Designing a nanobody against a DUF479 domain-containing protein

The target was a DUF479 domain-containing protein from Bacteroidota, possibly a single domain of a longer chain.

Target sequence: MNYLAHAYLSGKDEGILIGNFIADAVKGKGMNDYSDGIRRGSILHRFIDEYTDNHPLHRASRAKLHKRYGHYSGVLIDIYYDHFLAKNWLTYSDVPLVEFTNWLYLNLENNTSILPERINYMLKYMIPQNWLLNYAHLEGIGRVLKGMASRAKFESHMEHGVEELELYYDEFEKEFSDFFPQLEDFVKQKLPAIS

Starting nanobody: QVQLVESGGGLVQAGGSLRLSCAASGRTFDLPSTGWFRQAPGKEREFVAAIIWNQSSTYYADSVKGRFTISRDNAKNTVYLQMNSLKPEDTAVYYCAAQPMFMRVSLPEHYDYWGQGTQVTVSS

This is the structural model for those sequences.
């Protein structure tokens, strides 16, 4: 899953939220420099990604992209699933998406002194441009994919990823809608254990 | 572990008022939402009201809108349900509940923490 889903699945606990949000930017033993709450958030991040990557529906989604995008297929599907979460937000939450994203950005801004430099750099663009709200729109997804393609270590073709999203749109939305409630139930079972 | 304890139930005449309290205690991470549900004998548990962590985000079942008000006292970690203009059909066991994520508030299956309930009886 991508930033929006990870933030949603973290609940209201600040430590879990921050740790889950920054987990990919902190490598190896670097997480040991953080509080217990933030470390627990990084554990939740790993549980979400492991569950997602091993789920049959996420595999079915990735298989549609493998020929063109290879090892970037997983990244694309994670972005597509965050698109469907944002687009269908009121199916999953009664808090308006704009209020949720503003609350998330406030929590991140209040923690800039402890966030990795890479995360603080990203937030300079994410927050003013409200990337996570714009995940609900294909144009917003297209901008995110262009940015990711420009930073990819290898040629990824991800700047074209909106084409595949549109081509398989109904199939990806069905796969997401069947998958995401199962992920929600899995996370609800894990939250007490990591608290 | 979160514990929820309801109080303030009792017997009241139709047209009267009661205030229910839900006190949260125990080892915690912050919980996004607290809700009230009720169950009359022989009926399914139904949604009454919910409040999300900011006090301006409140939700009500149509049957209680304009009569019931949910509020939160953050200092006491307590949620209140002010019930006005009570009717005999409001008679039920009232349950406080809390959910771990910012989920839809009207569905009982989205709540993982539940109190034991408090009886409200409205006589005609």
């Amino acid at each position: 899953m991508n930033y929006l889903a990870h933030a949603y699945l973290s609940g209201k606990d600040e430590g879990i939220l921050i740790g889950n949000f920054i987990a990919d930017a902190v490598k190896g033993k670097g997480m040991n420099d953080y509080s217990d709450g933030i470390r627990r958030g990084s554990i939740l991040h790993r549980f979400i990604d492991e569950y997602t990557d091993n789920h049959p529906l996420h595999r079915a989604s990735r298989a549609k992209l493998h020929k063109r995008y290879g090892h970037y297929s997983g990244v694309l599907i994670d972005i597509y699933y965050d698109h469907f979460l944002a687009k269908n937000w009121l199916t999953y939450s009664d808090v308006p998406l704009v209020e949720f994203t503003n609350w998330l950005y406030l929590n991140l801004e209040n923690n800039t002194s402890i966030l990795p430099e890479r995360i603080n750099y990203m937030l300079k663009y994410m927050i003013p441009q409200n990337w996570l709200l714009n995940y609900a729109h294909l144009e917003g997804i297209g901008r995110v994919l262009k940015g990711m393609a420009s930073r990819a270590k290898f040629e990824s073709h991800m700047e074209h990823g909106v084409e595949e999203l549109e081509l398989y749109y109904d199939e990806f939305e069905k796969e997401f809608s069947d998958f995401f409630p199962q992920l929600e139930d899995f996370v609800k079972q894990k939250l007490p254990a990591i608290s | 572990q979160v514990q929820l304890v309801e109080s303030g139930g009792g017997l009241v005449q139709a047209g009267g008022s009661l205030r229910l309290s839900c006190a949260a205690s125990g080892r915690t991470f912050d919980l996004p939402s607290t809700g009230w549900f009720r169950q009359a004998p022989g009926k399914e548990r139904e949604f009454v009201a919910a409040i999300i962590w900011n006090q301006s985000s409140t939700y009500y079942a149509d049957s209680v809108k304009g009569r019931f008000t949910i509020s939160r006292d953050n200092a006491k970690n307590t949620v209140y349900l002010q019930m006005n203009s009570l009717k005999p059909e409001d008679t039920a066991v009232y349950y406080c509940a809390a959910q771990p994520m910012f989920m839809r508030v009207s569905l009982p299956e989205h709540y993982d923490y539940w109190g034991q309930g408090t009886q409200v009886t409205v006589s005609s």

The site combined hydrophobic helix residues (Y8, L9, F100, W103, L191) with two loop stretches, G11 to D13 and S93 to V95, and the charged helix residues E99, E184 and K188. The nanobody engaged it with all three binding loops, chiefly CDR3. Numbering runs sequentially along each chain, with no antibody scheme, and every mutation is in the nanobody. All structures and effects described here were computed, and none was checked by experiment.

In round 1, E109D + H110Y was predicted to improve binding. Both CDR3 positions only grazed target K188 before and after, so their own contacts did not explain the gain. Elsewhere, nanobody N54 gained a hydrogen bond to target E99 and W53 reached target V95, while nanobody D30 traded its salt bridge with target K12 for a backbone hydrogen bond. This variant became the current lead.

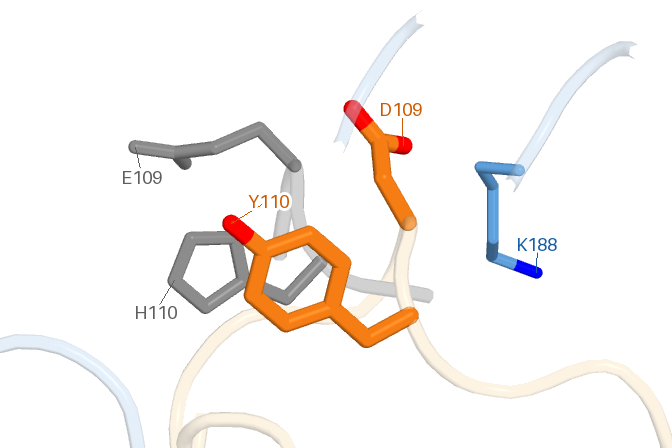
E109D + H110Y beside target K188, with old side chains gray, new ones orange and target residues blue. Each close-up shows one of several predicted models, with close polar atoms joined by dashes; some don't hold up in repeat predictions, and the text doesn't count them.

Round 2 tried P100S + M101F, and the predicted effect was strongly negative. In the lead's CDR3, P100 made a backbone hydrogen bond with target K12, and M101 lay against target L9, G11 and L191. The variant had no reliable pose, so its contacts could not be read, and it was dropped.

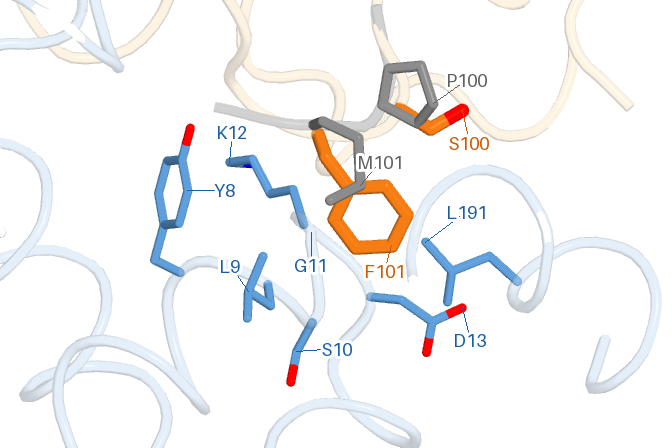
P100S + M101F laid onto the lead's pose, near target L9, G11, K12 and L191.

With W53Q + P100R, round 3 gave a variant predicted to bind far more weakly, again without a trustworthy pose. W53 in CDR2 had rested on target K12, V95 and W103. Glutamine offers less nonpolar surface, and arginine at position 100 might have been repelled by K12, but the two effects could not be separated.

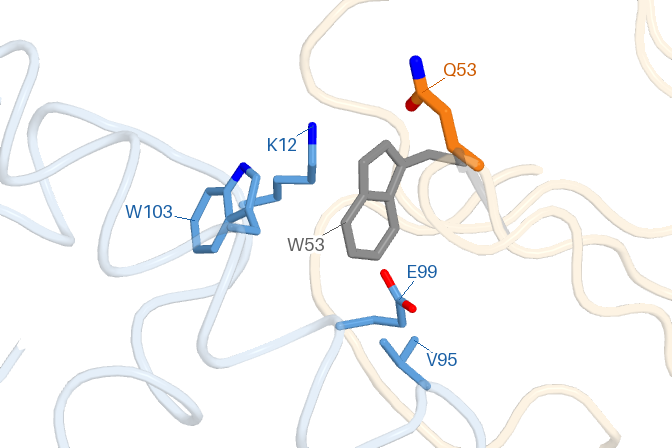
W53Q laid onto the lead's pose, with target K12, V95, E99 and W103.

Round 4 combined D30G + S57R + Y59L + S106D, which was predicted to impair binding severely and left the pose uncertain. Y59 in CDR2 had packed against target D94 and hydrogen-bonded to its backbone, a bond that leucine's side chain cannot make. S106D also put a negative charge near D94. Either might have contributed.

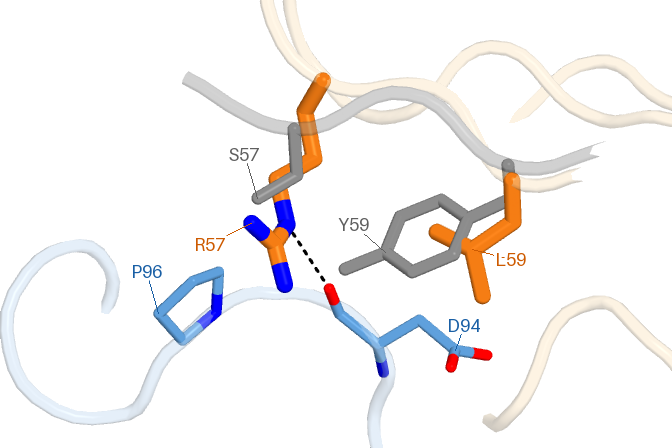
Y59L and S57R near target D94 and P96.

For S33M + N54Y + Y59E + Y110E in round 5, the predicted effect was also strongly negative, with no dependable placement. The mutations replaced N54, the partner of target E99, and put glutamate where Y59 had met the acidic target D94. Charge repulsion was one plausible cause.

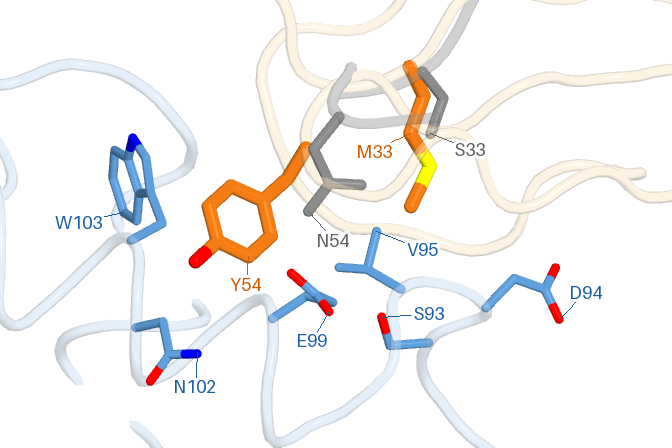
N54Y and S33M laid onto the lead's pose, with target D94, V95, E99 and W103.

In round 6, I52R + R104K was predicted to weaken binding greatly, and no convincing pose emerged. I52 in CDR2 had covered target V95, a nonpolar contact ill suited to arginine. R104 in CDR3 had run along target Y92 to D94, forming a salt bridge with D94. Lysine kept that charge, making I52R the likelier culprit. The round 1 design remained the lead.

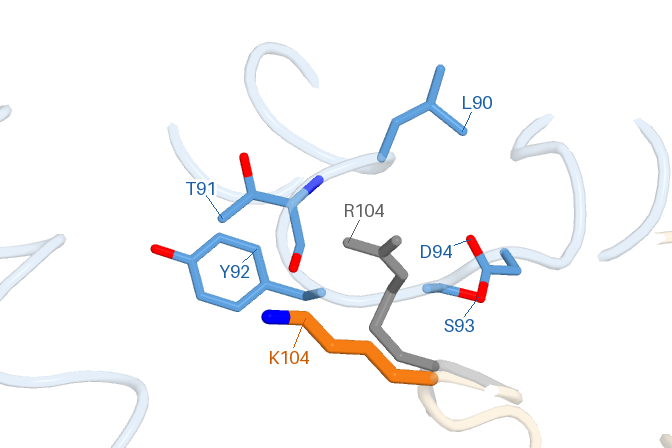
R104K laid onto the lead's pose, beside target L90 to D94.

Round 7 brought together P32A + P100S + M101F + R104K, and this variant was predicted to bind more tightly. A32 in CDR1 still touched target K12, and S100 kept the backbone bond to it. F101 lay against target K188 and L191, where methionine had touched L9, G11 and L191. K104 preserved the D94 salt bridge and the bonds to the backbone of target L90 and Y92, and added packing on T91.

Three of these mutations had appeared in rounds 2 and 6, so their effect evidently depended on context. Alanine at position 32 might have helped the loops accommodate them, but it was never tried alone. All four were carried into the new lead.

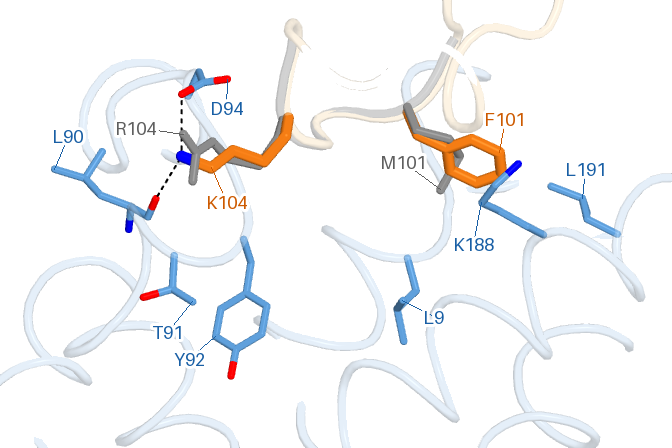
R104K and M101F, with target L90, Y92, D94, K188 and L191.

In round 8, D30S + N54D left predicted binding essentially unchanged. Serine removed a negative charge close to target D13, and D54 formed a salt bridge with target K12 in place of the bond to E99. However, nanobody W53 lost contact with target V95 and W103. Gains and losses may have cancelled, and the lead was kept.

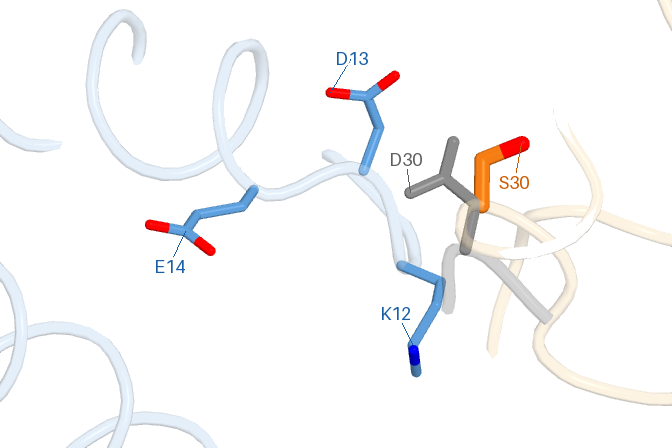
D30S beside target K12, D13 and E14.

Round 9 introduced S100L + F101L + F102L + Y110L, with a strongly negative predicted effect. Nanobody F102 had nestled among target Y8, G11, K12, F100 and W103. The variant settled on a different surface, around target N134 and E139, suggesting that the leucines together could not hold CDR3 in the original site.

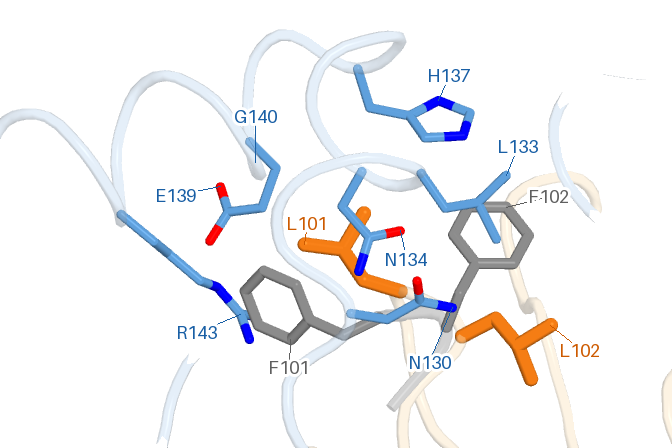
F101L and F102L near target N134, H137, E139 and R143, with the previous lead laid onto the new pose.

F29S + Y110N, in round 10, was predicted to improve binding. Position 29 in CDR1 kept its backbone bond to target K12, which needed no aromatic ring. At position 110, packing against target K188 gave way to a hydrogen bond. Asparagine's amide suits a lysine partner and may explain the gain, although the mutations were not separated. This became the current lead.

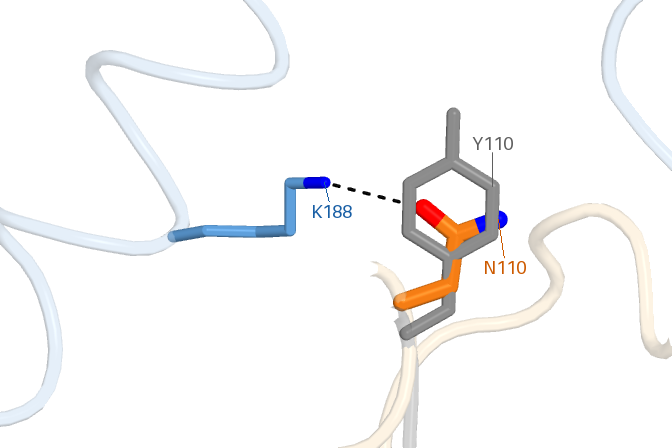
Y110N beside target K188.

In round 11, Y59R + F102G was predicted to bind much more weakly. R59 reproduced the tyrosine's contacts with target D94, whereas G102 made no lasting contact and the pose shifted. The loss most likely came from removing the ring that had filled the space by target Y8, F100 and W103.

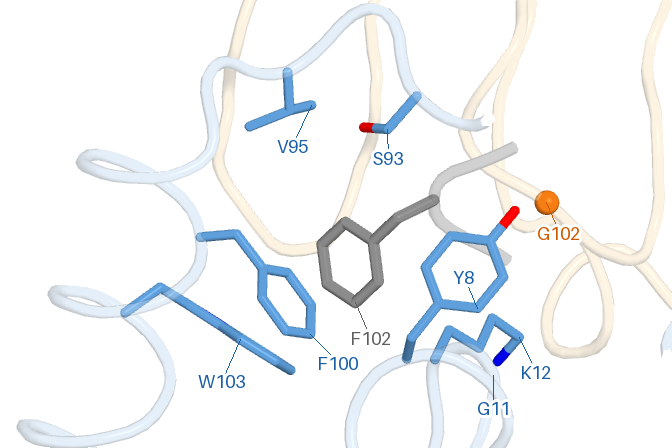
F102G with target Y8, K12, F100 and W103.

The predicted effect of I52L + S56G + S100G + D109S in round 12 was about neutral. L52 still covered target V95, position 56 stayed out of contact, and G100 retained the backbone bond to target K12. S109 gained a backbone bond to target K188, perhaps helping to offset the loss of W53's packing. The lead stayed as it was.

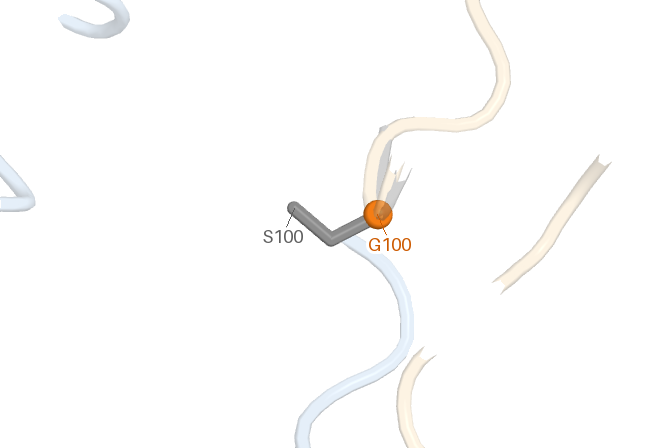
S100G, with no target residue close enough to be drawn.

Round 13 tested S29H + I52F + M103F + K104H, which was predicted to impair binding sharply. H29 lost the backbone bond to target K12, F52 spread onto target D94, and F103 touched target Y8 in place of K188. H104 made a hydrogen bond to D94 where lysine had made a salt bridge. Histidine is mostly uncharged at neutral pH, so weaker attraction to D94 was a plausible contributor.

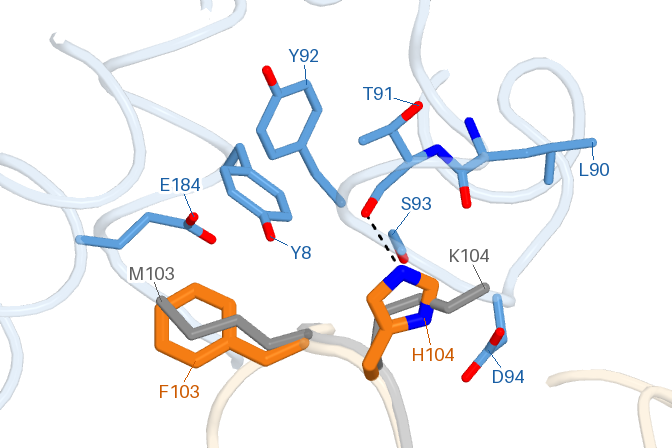
K104H and M103F, with target Y8, Y92, D94 and E184.

For A32L + F101L + M103R + D109E in round 14, the predicted effect was strongly negative. R103 gained salt bridges with target E184 and D185, and L101 kept the contacts with target K188 and L191. But the bulkier L32 now touched target G11 as well as K12, while nanobody S100 and F102 lost their contacts with K12 and N54 lost its bond to E99. Crowding at this target loop may have outweighed the new charge pairs.

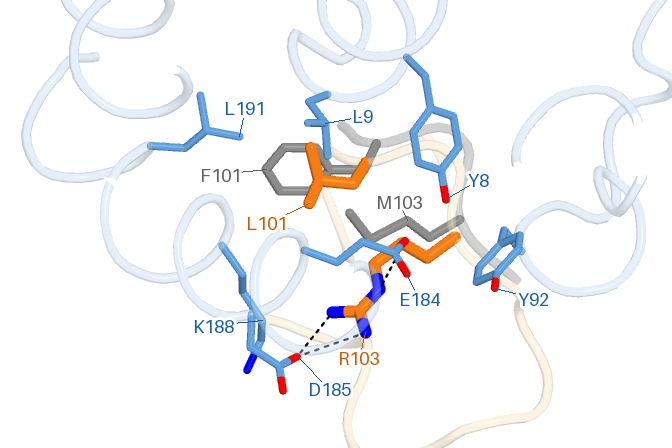
M103R and F101L, with target E184, D185, K188 and L191.

In round 15, L31I + S100T + F101I + D109F was predicted to bind far more weakly, with no credible pose. Nanobody L31 and D109 had been peripheral, while S100 and F101 had held target K12, K188 and L191. Threonine and isoleucine branch close to the backbone and might have distorted CDR3, though no contacts were available to show this.

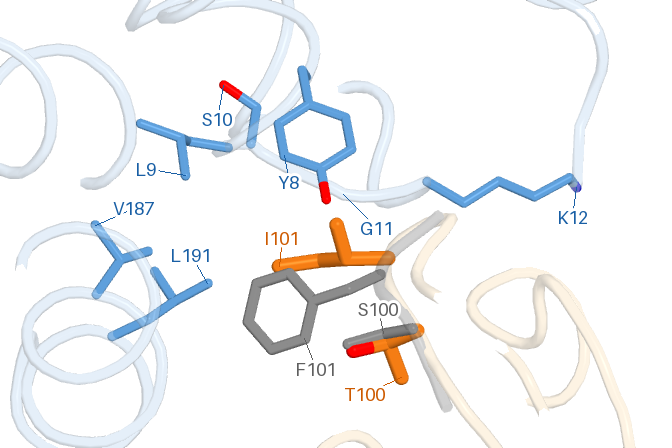
S100T and F101I laid onto the lead's pose, near target L9, K12 and L191.

The best design was the round 10 lead, which carried F29S + P32A + P100S + M101F + R104K + E109D + H110N. It had a confidently modelled interface and was predicted to bind far more tightly than the starting nanobody.

Final nanobody: QVQLVESGGGLVQAGGSLRLSCAASGRTSDLASTGWFRQAPGKEREFVAAIIWNQSSTYYADSVKGRFTISRDNAKNTVYLQMNSLKPEDTAVYYCAAQSFFMKVSLPDNYDYWGQGTQVTVSS

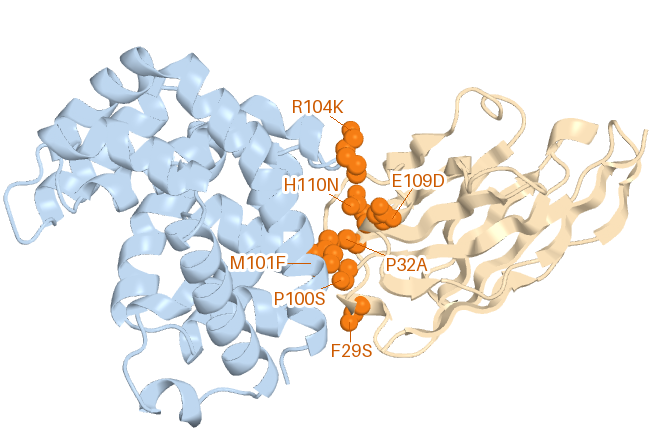
The final complex, with the target pale blue, the nanobody pale orange and the side chains that differ from the start as orange spheres.

For this target, the predictions favored an interface carried by CDR3. That meant an aromatic ring at nanobody position 102 against target Y8, F100 and W103, and a positive side chain at 104 paired with target D94. They also favored methionine or phenylalanine at 101 against target L191, and a small hydrogen-bonding residue at 110 facing target K188. In CDR2, isoleucine or leucine at 52 suited target V95, and tyrosine at 59 bonded to the backbone of D94. Target K12 was held largely through backbone bonds, with small residues at nanobody positions 29, 32 and 100.

The predictions argued against shrinking residue 102, removing the charge at 104, charging position 52 or adding bulk near target G11 and K12. New salt bridges did not by themselves ensure a predicted gain. Because every mutation was made alongside others, these preferences remain inferences that may depend on the surrounding loops.